# Side-chain recognition between a minibinder and a SnoaL-like domain

The target is a SnoaL-like domain protein from Alphaproteobacteria.

Target sequence: MVNHVFALEKLLNKDMGYVEDSMHEDFLSVQEYEMVSRDEFLQQMKDWFEDPTLDLRNANLRFLTDNEDIHTFQYERVKDGQRVRQTNVTFFKDGKIYRHMGHDVSI

Starting binder sequence: MTFAELYVEILRDMAERLREILDKLDAVIDSDDEELREVIDELRDFALAFEIVARLIVEMIRRGRERDRRRGGRRR

Structure prediction before any mutation:
Amino acid sequence: MVNHVFALEKLLNKDMGYVEDSMHEDFLSVQEYEMVSRDEFLQQMKDWFEDPTLDLRNANLRFLTDNEDIHTFQYERVKDGQRVRQTNVTFFKDGKIYRHMGHDVSI
Amino acid sequence: MTFAELYVEILRDMAERLREILDKLDAVIDSDDEELREVIDELRDFALAFEIVARLIVEMIRRGRERDRRRGGRRR
Repeated sequence: MVNHVFALEKLLNKDMGYVEDSMHEDFLSVQEYEMVSRDEFLQQMKDWFEDPTLDLRNANLRFLTDNEDIHTFQYERVKDGQRVRQTNVTFFKDGKIYRHMGHDVSI
Repeated sequence: MTFAELYVEILRDMAERLREILDKLDAVIDSDDEELREVIDELRDFALAFEIVARLIVEMIRRGRERDRRRGGRRR
């Protein structure tokens, strides 16, 4: 089981080593109109950590479920001048992040 | 892998998780209220996660069909 409080601390510290170590070798993400590979998602996370307009402390982050193998959470950000609420679902296999779904809704 | 294959895989993995929760429920159905309550709470949390995933899949299918119409339409 991955403790979401510990994971959040690592994300707040922008720990790319933790992110890379947490991802299953066969990871896939489905987002909007595309499937995103492990290496592509790692680059997205790196870009995300480097984005000065994103601050998780002020992003209205909420965990919606506390399921052992499935974490569902939301946060808000500005994307292309539009405020969006992003819903994320992460699925775990063998203690690693195996699948992810991401979805943005304008708010 | 196609989008449909991925959605089905995700849903099948969730179905297996549901089966595991139901196996736990069978193991505690005649136990004290505390043990029963804990498994029922796990089931309720799973139900919420499943509803969220199903809604996301429907929206992703809808958005994908709209994108395909735009790309394959005679309007362009």

All structures and effects on binding described here are predicted by computation, and none has been measured.

## 1. Binder positions 6, 63 and 64

This design swaps L to A at position 6 in the first helix, and R to K at position 63 and G to H at position 64 in the second. It outperforms the starting binder in silico and becomes the working design, carrying all three swaps forward.

Where glycine only grazes target Y33, H64 lies against that residue and hydrogen-bonds to the backbone of target E32. K63 preserves arginine's salt bridge to target E32 and its hydrogen bond to the D104 backbone. A6 gives up most of leucine's contact with target V30, M35 and R99. The histidine is a plausible source of the gain, but it is not tested alone.

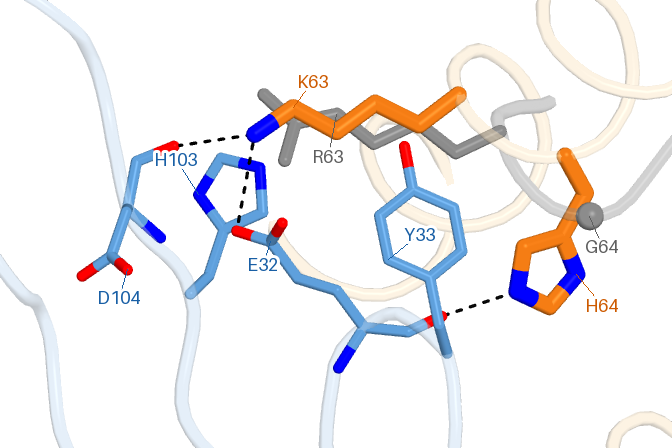
R to K at position 63 and G to H at position 64, with old side chains gray, new ones orange, and target E32, Y33, H103 and D104 blue. Throughout, dashed lines are the polar contacts of just the one model drawn; some don't hold up in repeat predictions, and the text doesn't count them.

## 2. Binder position 60

With M to K at position 60 in the second helix, the binder underperforms the working design in silico. Methionine rests against target M101 and H103. Lysine keeps the M101 contact and hydrogen-bonds to the target backbone at Q31 and G102, but leaves H103. The new bonds probably do not repay the cost of drawing a charge out of water.

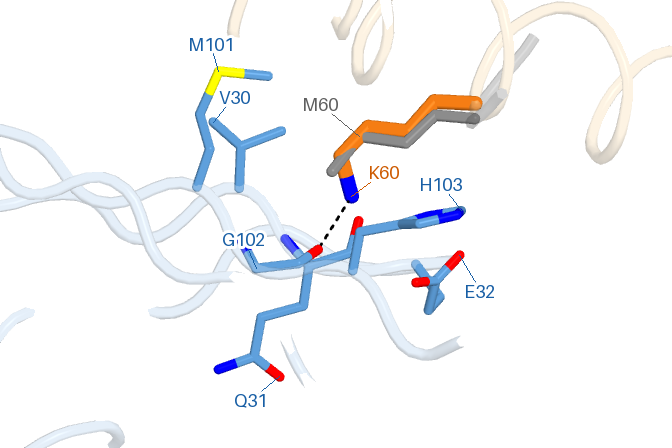
M to K at position 60, among target Q31, M101, G102 and H103.

## 3. Binder positions 1, 9 and 17

The swaps are M to R at position 1, at the chain's tip, with E to A at position 9 and R to H at position 17 in the first helix. The result is about level with the working design in silico and is not adopted.

R1 only brushes target M35, and A9 loses the salt bridge to target R99. H17 trades arginine's salt bridge to target D69 and its bond to the F92 backbone for hydrogen bonds to N67 and D69. Neither salt bridge seems essential, although gains and losses may cancel.

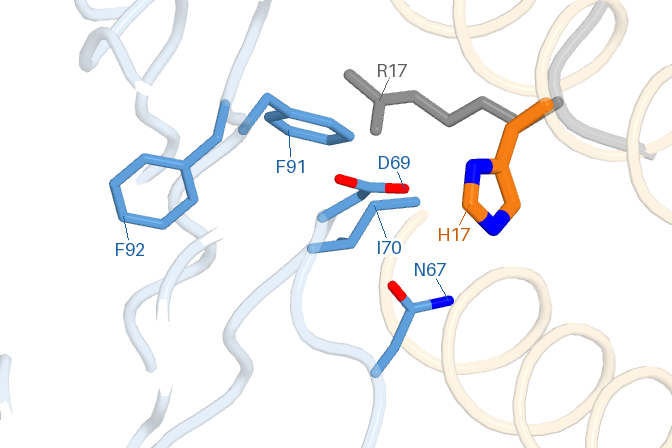
R to H at position 17, near target N67, D69 and F92.

## 4. Binder positions 49, 60 and 63

Three swaps fall in the second helix: A to D at position 49, M to I at position 60 and K to F at position 63. Together they greatly underperform the working design in silico.

D49 gains hydrogen bonds to target T65 and N67, while binder D45 loses its own to that loop's backbone. I60 scarcely reaches target M101 and H103. F63 touches target E32, Y33 and H103 but cannot make lysine's salt bridge or backbone bond. Any of these losses could contribute.

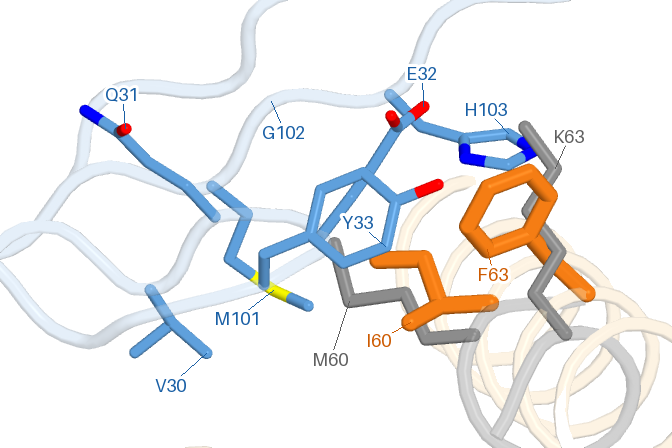
K to F at position 63 and M to I at position 60, with target E32, Y33, M101 and H103.

## 5. Binder positions 1, 53 and 56

Combining M to V at position 1, V to Y at position 53 and L to E at position 56 gives a design that underperforms in silico by a wide margin. No reliable bound arrangement emerges, so only the old contacts offer clues. M1 touches target M35. In the second helix, V53 meets target V89 and F91, and L56 meets target T87 and H103. A bulky ring or a carboxylate may fit poorly against these strands.

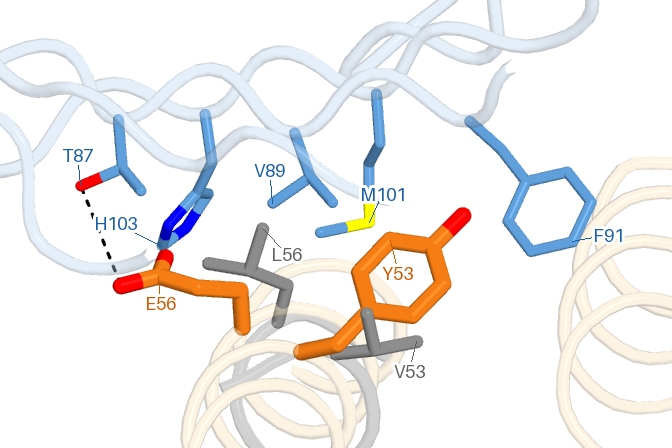
L to E at position 56 and V to Y at position 53, with target T87, V89, F91 and H103.

## 6. Binder positions 7, 14 and 63

This design takes Y to I at position 7, M to V at position 14 and K to W at position 63. It severely underperforms the working design in silico, and its placement on the target is uncertain. The shorter first-helix side chains may fail to reach target V30 and F91, which Y7 and M14 respectively cover. Tryptophan also lacks the charge that pairs with target E32.

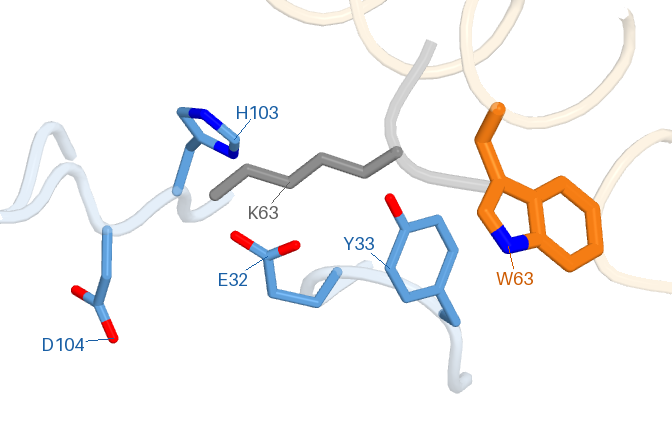
K to W at position 63, beside target E32, Y33, H103 and D104.

## 7. Binder position 63

Swapping K to R at position 63 restores the starting residue and roughly matches the working design in silico, so lysine stays. Both side chains form the salt bridge to target E32 and the bond to the target backbone at D104. Either long cation appears to serve, which suggests that the gain in design 1 comes from position 6, position 64 or both.

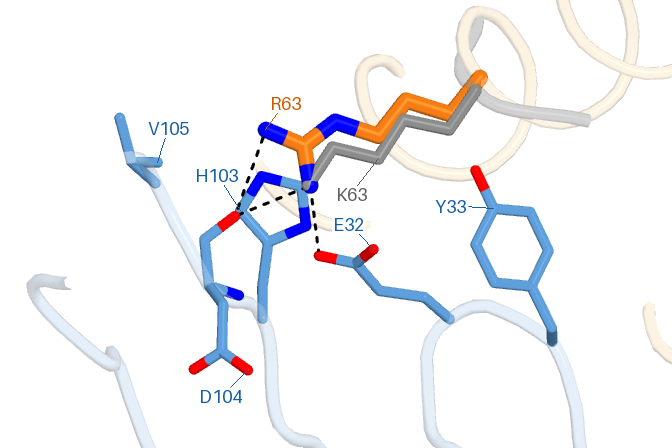
K to R at position 63, with target E32, H103 and D104.

## 8. Binder position 10

After a single swap, I to E at position 10, the binder greatly underperforms in silico and has no dependable bound position. Isoleucine projects from the first helix onto target F91 and M101. Glutamate would put a charge against these nonpolar side chains, and the cost of burying it is the likely reason for the drop.

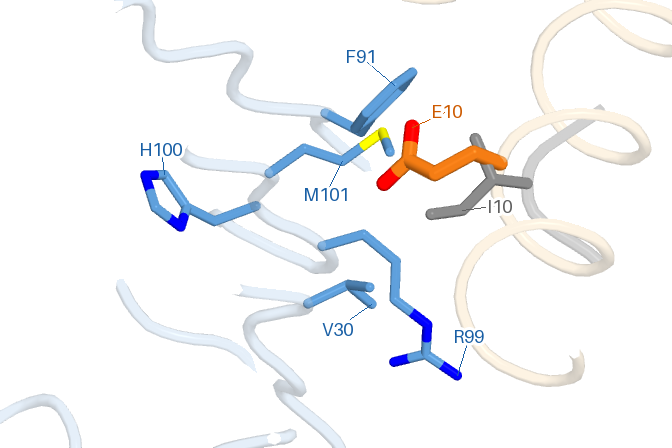
I to E at position 10, laid onto the working design's pose, with target V30, F91, R99 and M101.

## 9. Binder position 60

The design with M to F at position 60 performs about as well as the working design in silico, and methionine is retained. The ring keeps contact with target M101 and H103 and extends to Q31 and E32. Meanwhile, binder L56 shifts from target T87 toward M101, and binder K63 loses its bond to target D104. The site seems to accept a larger nonpolar group without rewarding it.

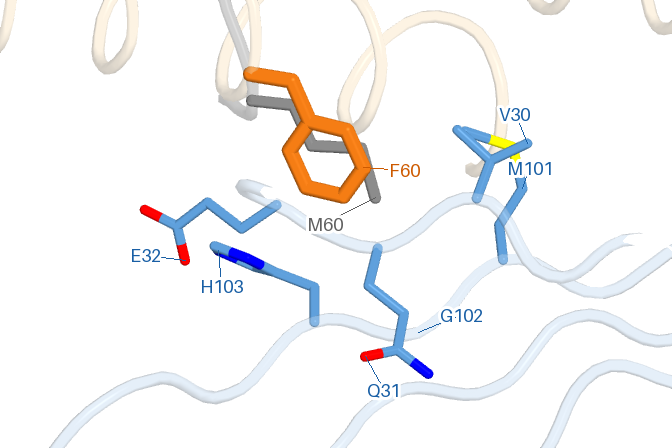
M to F at position 60, among target Q31, E32, M101 and H103.

## 10. Binder positions 57, 60 and 63

Here the second helix carries I to V at position 57, M to F at position 60 and K to Y at position 63. In silico, it underperforms the working design heavily.

V57 nearly loses touch with target M101, while F60 again makes broad contact. Y63 lies against target E32 and Y33 without lysine's salt bridge or backbone bond. Because F60 alone is tolerated, suspicion falls on the other two swaps or on the combination.

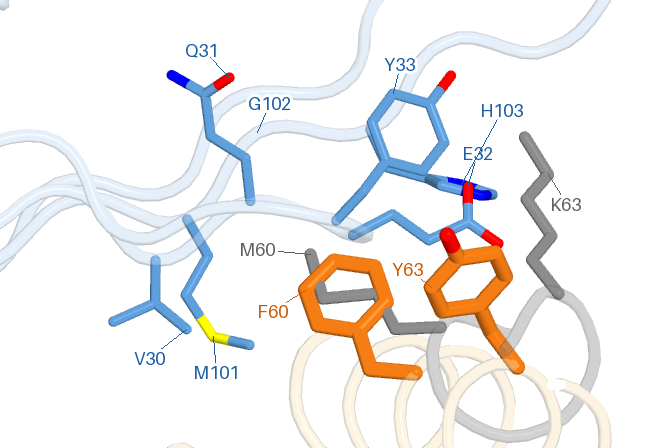
M to F at position 60 and K to Y at position 63, with target E32, Y33, M101 and H103.

## 11. Binder positions 3, 59 and 63

The swaps F to M at position 3, E to K at position 59 and K to E at position 63 yield a binder that sharply underperforms in silico, with no trustworthy model of the complex. In the working design, F3 in the first helix spans target V30, Y33, E34 and M35, and binder E59 touches target H103. Methionine may cover the first patch less well, and binder E63 would probably repel target E32, but the effects cannot be separated.

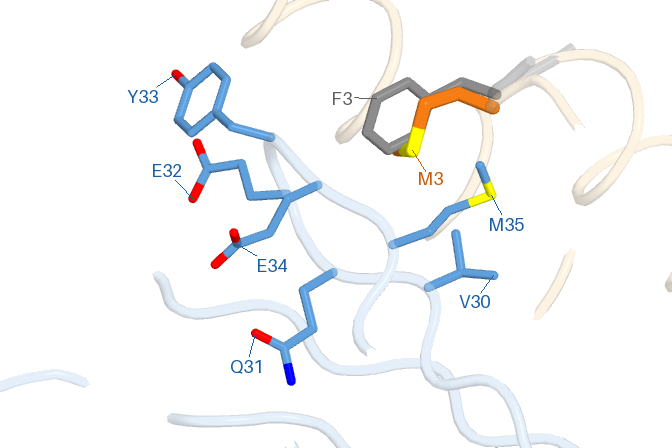
F to M at position 3, near target V30, Y33, E34 and M35.

## 12. Binder positions 48, 56 and 57

With L to P at position 48, L to N at position 56 and I to L at position 57, the design greatly underperforms in silico and cannot be placed reliably. The original residues rest on the target, L48 on T65, L56 on T87 and H103, and I57 on M101. Proline may distort the second helix, while asparagine removes nonpolar surface and leucine alters its shape.

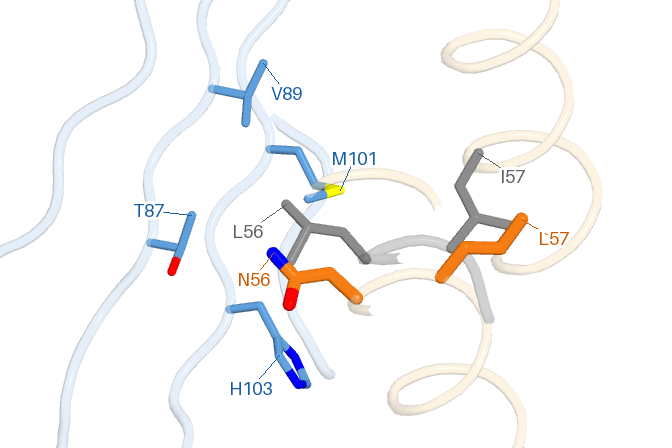
L to N at position 56 and I to L at position 57, with target T87, V89, M101 and H103.

## 13. Binder positions 9, 17 and 53

This design swaps E to R at position 9, R to K at position 17 and V to K at position 53. It underperforms by a large margin in silico, leaving the bound geometry unresolved. R9 would face target R99 with a like charge, and K17 may not reproduce arginine's contacts with target D69 and F92. K53 would bring a charge to target V89 and F91, plausibly the same mismatch as in design 8.

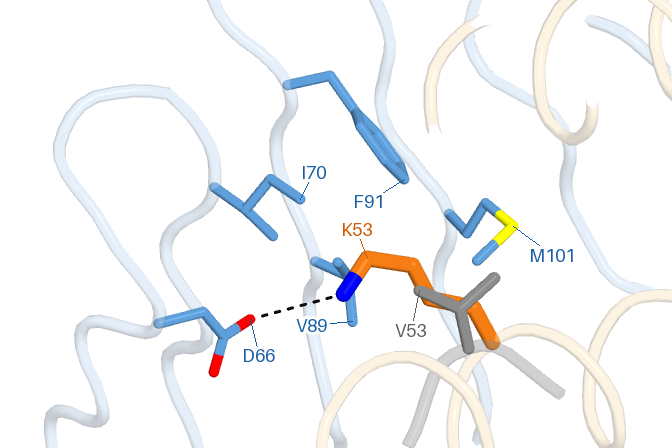
V to K at position 53, near target I70, V89, F91 and M101.

## 14. Binder position 60

Given only M to Y at position 60, the binder severely underperforms the working design in silico, and no credible complex is predicted. Tyrosine differs from the tolerated phenylalanine by just a hydroxyl. That group may lack room or a hydrogen-bond partner near target M101 and H103, consistent with a site that prefers wholly nonpolar side chains.

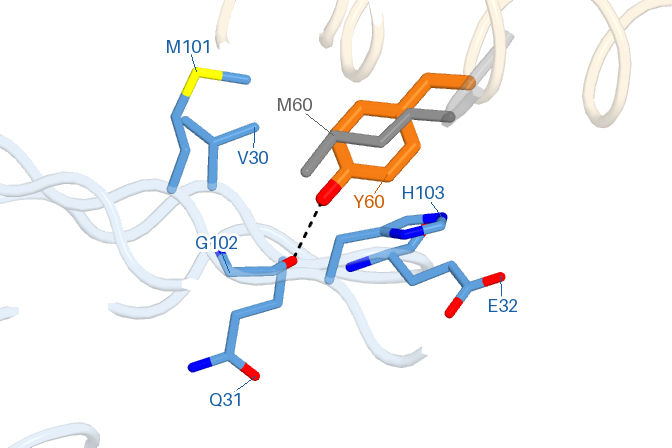
M to Y at position 60, among target Q31, M101, G102 and H103.

## 15. Binder position 7

The swap is Y to R at position 7, and the design greatly underperforms in silico, without a well-defined bound state. Tyrosine in the first helix lies on target V30. Its ring probably shields this nonpolar strand residue in a way that charged, flexible arginine cannot.

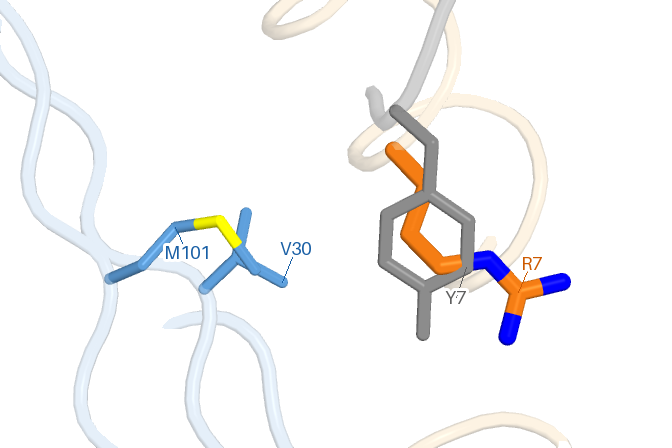
Y to R at position 7, beside target V30 and M101.

## 16. Binder position 59

A design bearing E to Y at position 59 in the second helix underperforms the working design in silico. Both residues touch target H103. Binder K63 loses its bond to the target backbone at D104, but design 9 absorbs the same loss, so the contacts do not clearly explain this result.

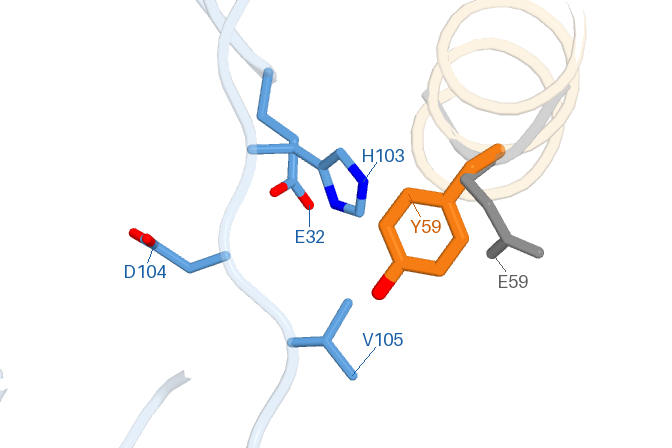
E to Y at position 59, with target E32, H103, D104 and V105.

## 17. Binder position 20

With E to R at position 20 in the first helix, the binder outperforms the working design in silico, and the swap is kept. Glutamate sits close to the similarly charged target D69, whereas arginine makes no lasting contact. Binder R17 gives up its salt bridge to target D69 and settles against target F91, and binder I10 gains contact with target V30. Relief of repulsion is a likely explanation, perhaps helped by this repacking.

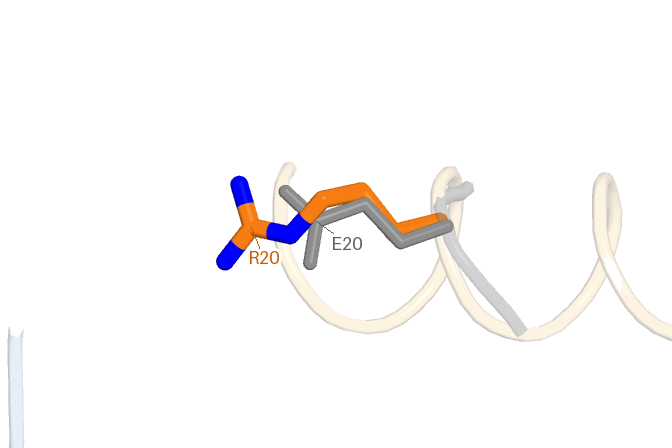
E to R at position 20, with no target residue close enough to be drawn.

## The resulting binder and what the predictions favor

Design 17 is the best overall and outperforms the start in silico, with a confidently modelled interface. It carries L to A at position 6, E to R at position 20, R to K at position 63 and G to H at position 64.

Final binder sequence: MTFAEAYVEILRDMAERLRRILDKLDAVIDSDDEELREVIDELRDFALAFEIVARLIVEMIRKHRERDRRRGGRRR

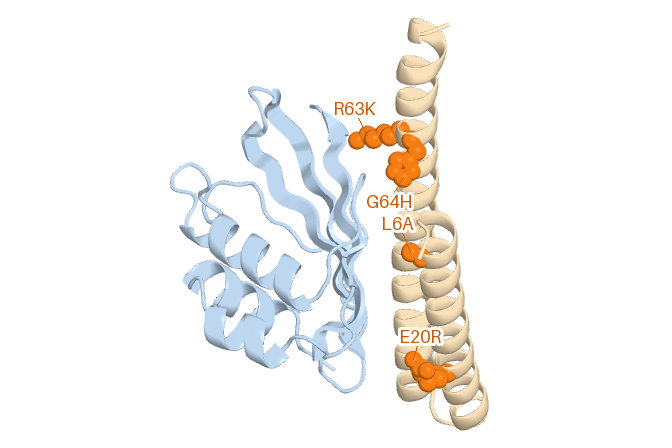
The whole final complex, with the target pale blue, the binder pale orange, and side chains that differ from the start shown as orange spheres.

The predictions favor a largely nonpolar binder face laid across the target's strands. From the first helix, F3, Y7, I10 and M14 cover target V30, F91, M101 and the loop around Y33. From the second, I52, V53, L56, I57 and M60 cover a surface that includes target T72, T87, V89, M101 and H103. Single swaps give the clearest guidance: keep the aromatic residue at binder position 7, a hydrophobic one at 10, and methionine or phenylalanine at 60.

Around this core, the predictions favor charges that suit the target's acidic loops. Lysine or arginine at binder position 63 pairs with target E32, and histidine at 64 contacts the same loop. At binder position 20, near target D69, arginine is preferred to glutamate even without a salt bridge.

They disfavor arginine at binder position 7, glutamate at 10, lysine at 60, and tyrosine at 59 or 60. Aromatic or acidic residues at 63, polar or charged replacements at 53 and 56, and proline at 48 also look best avoided, although these appear only alongside other swaps.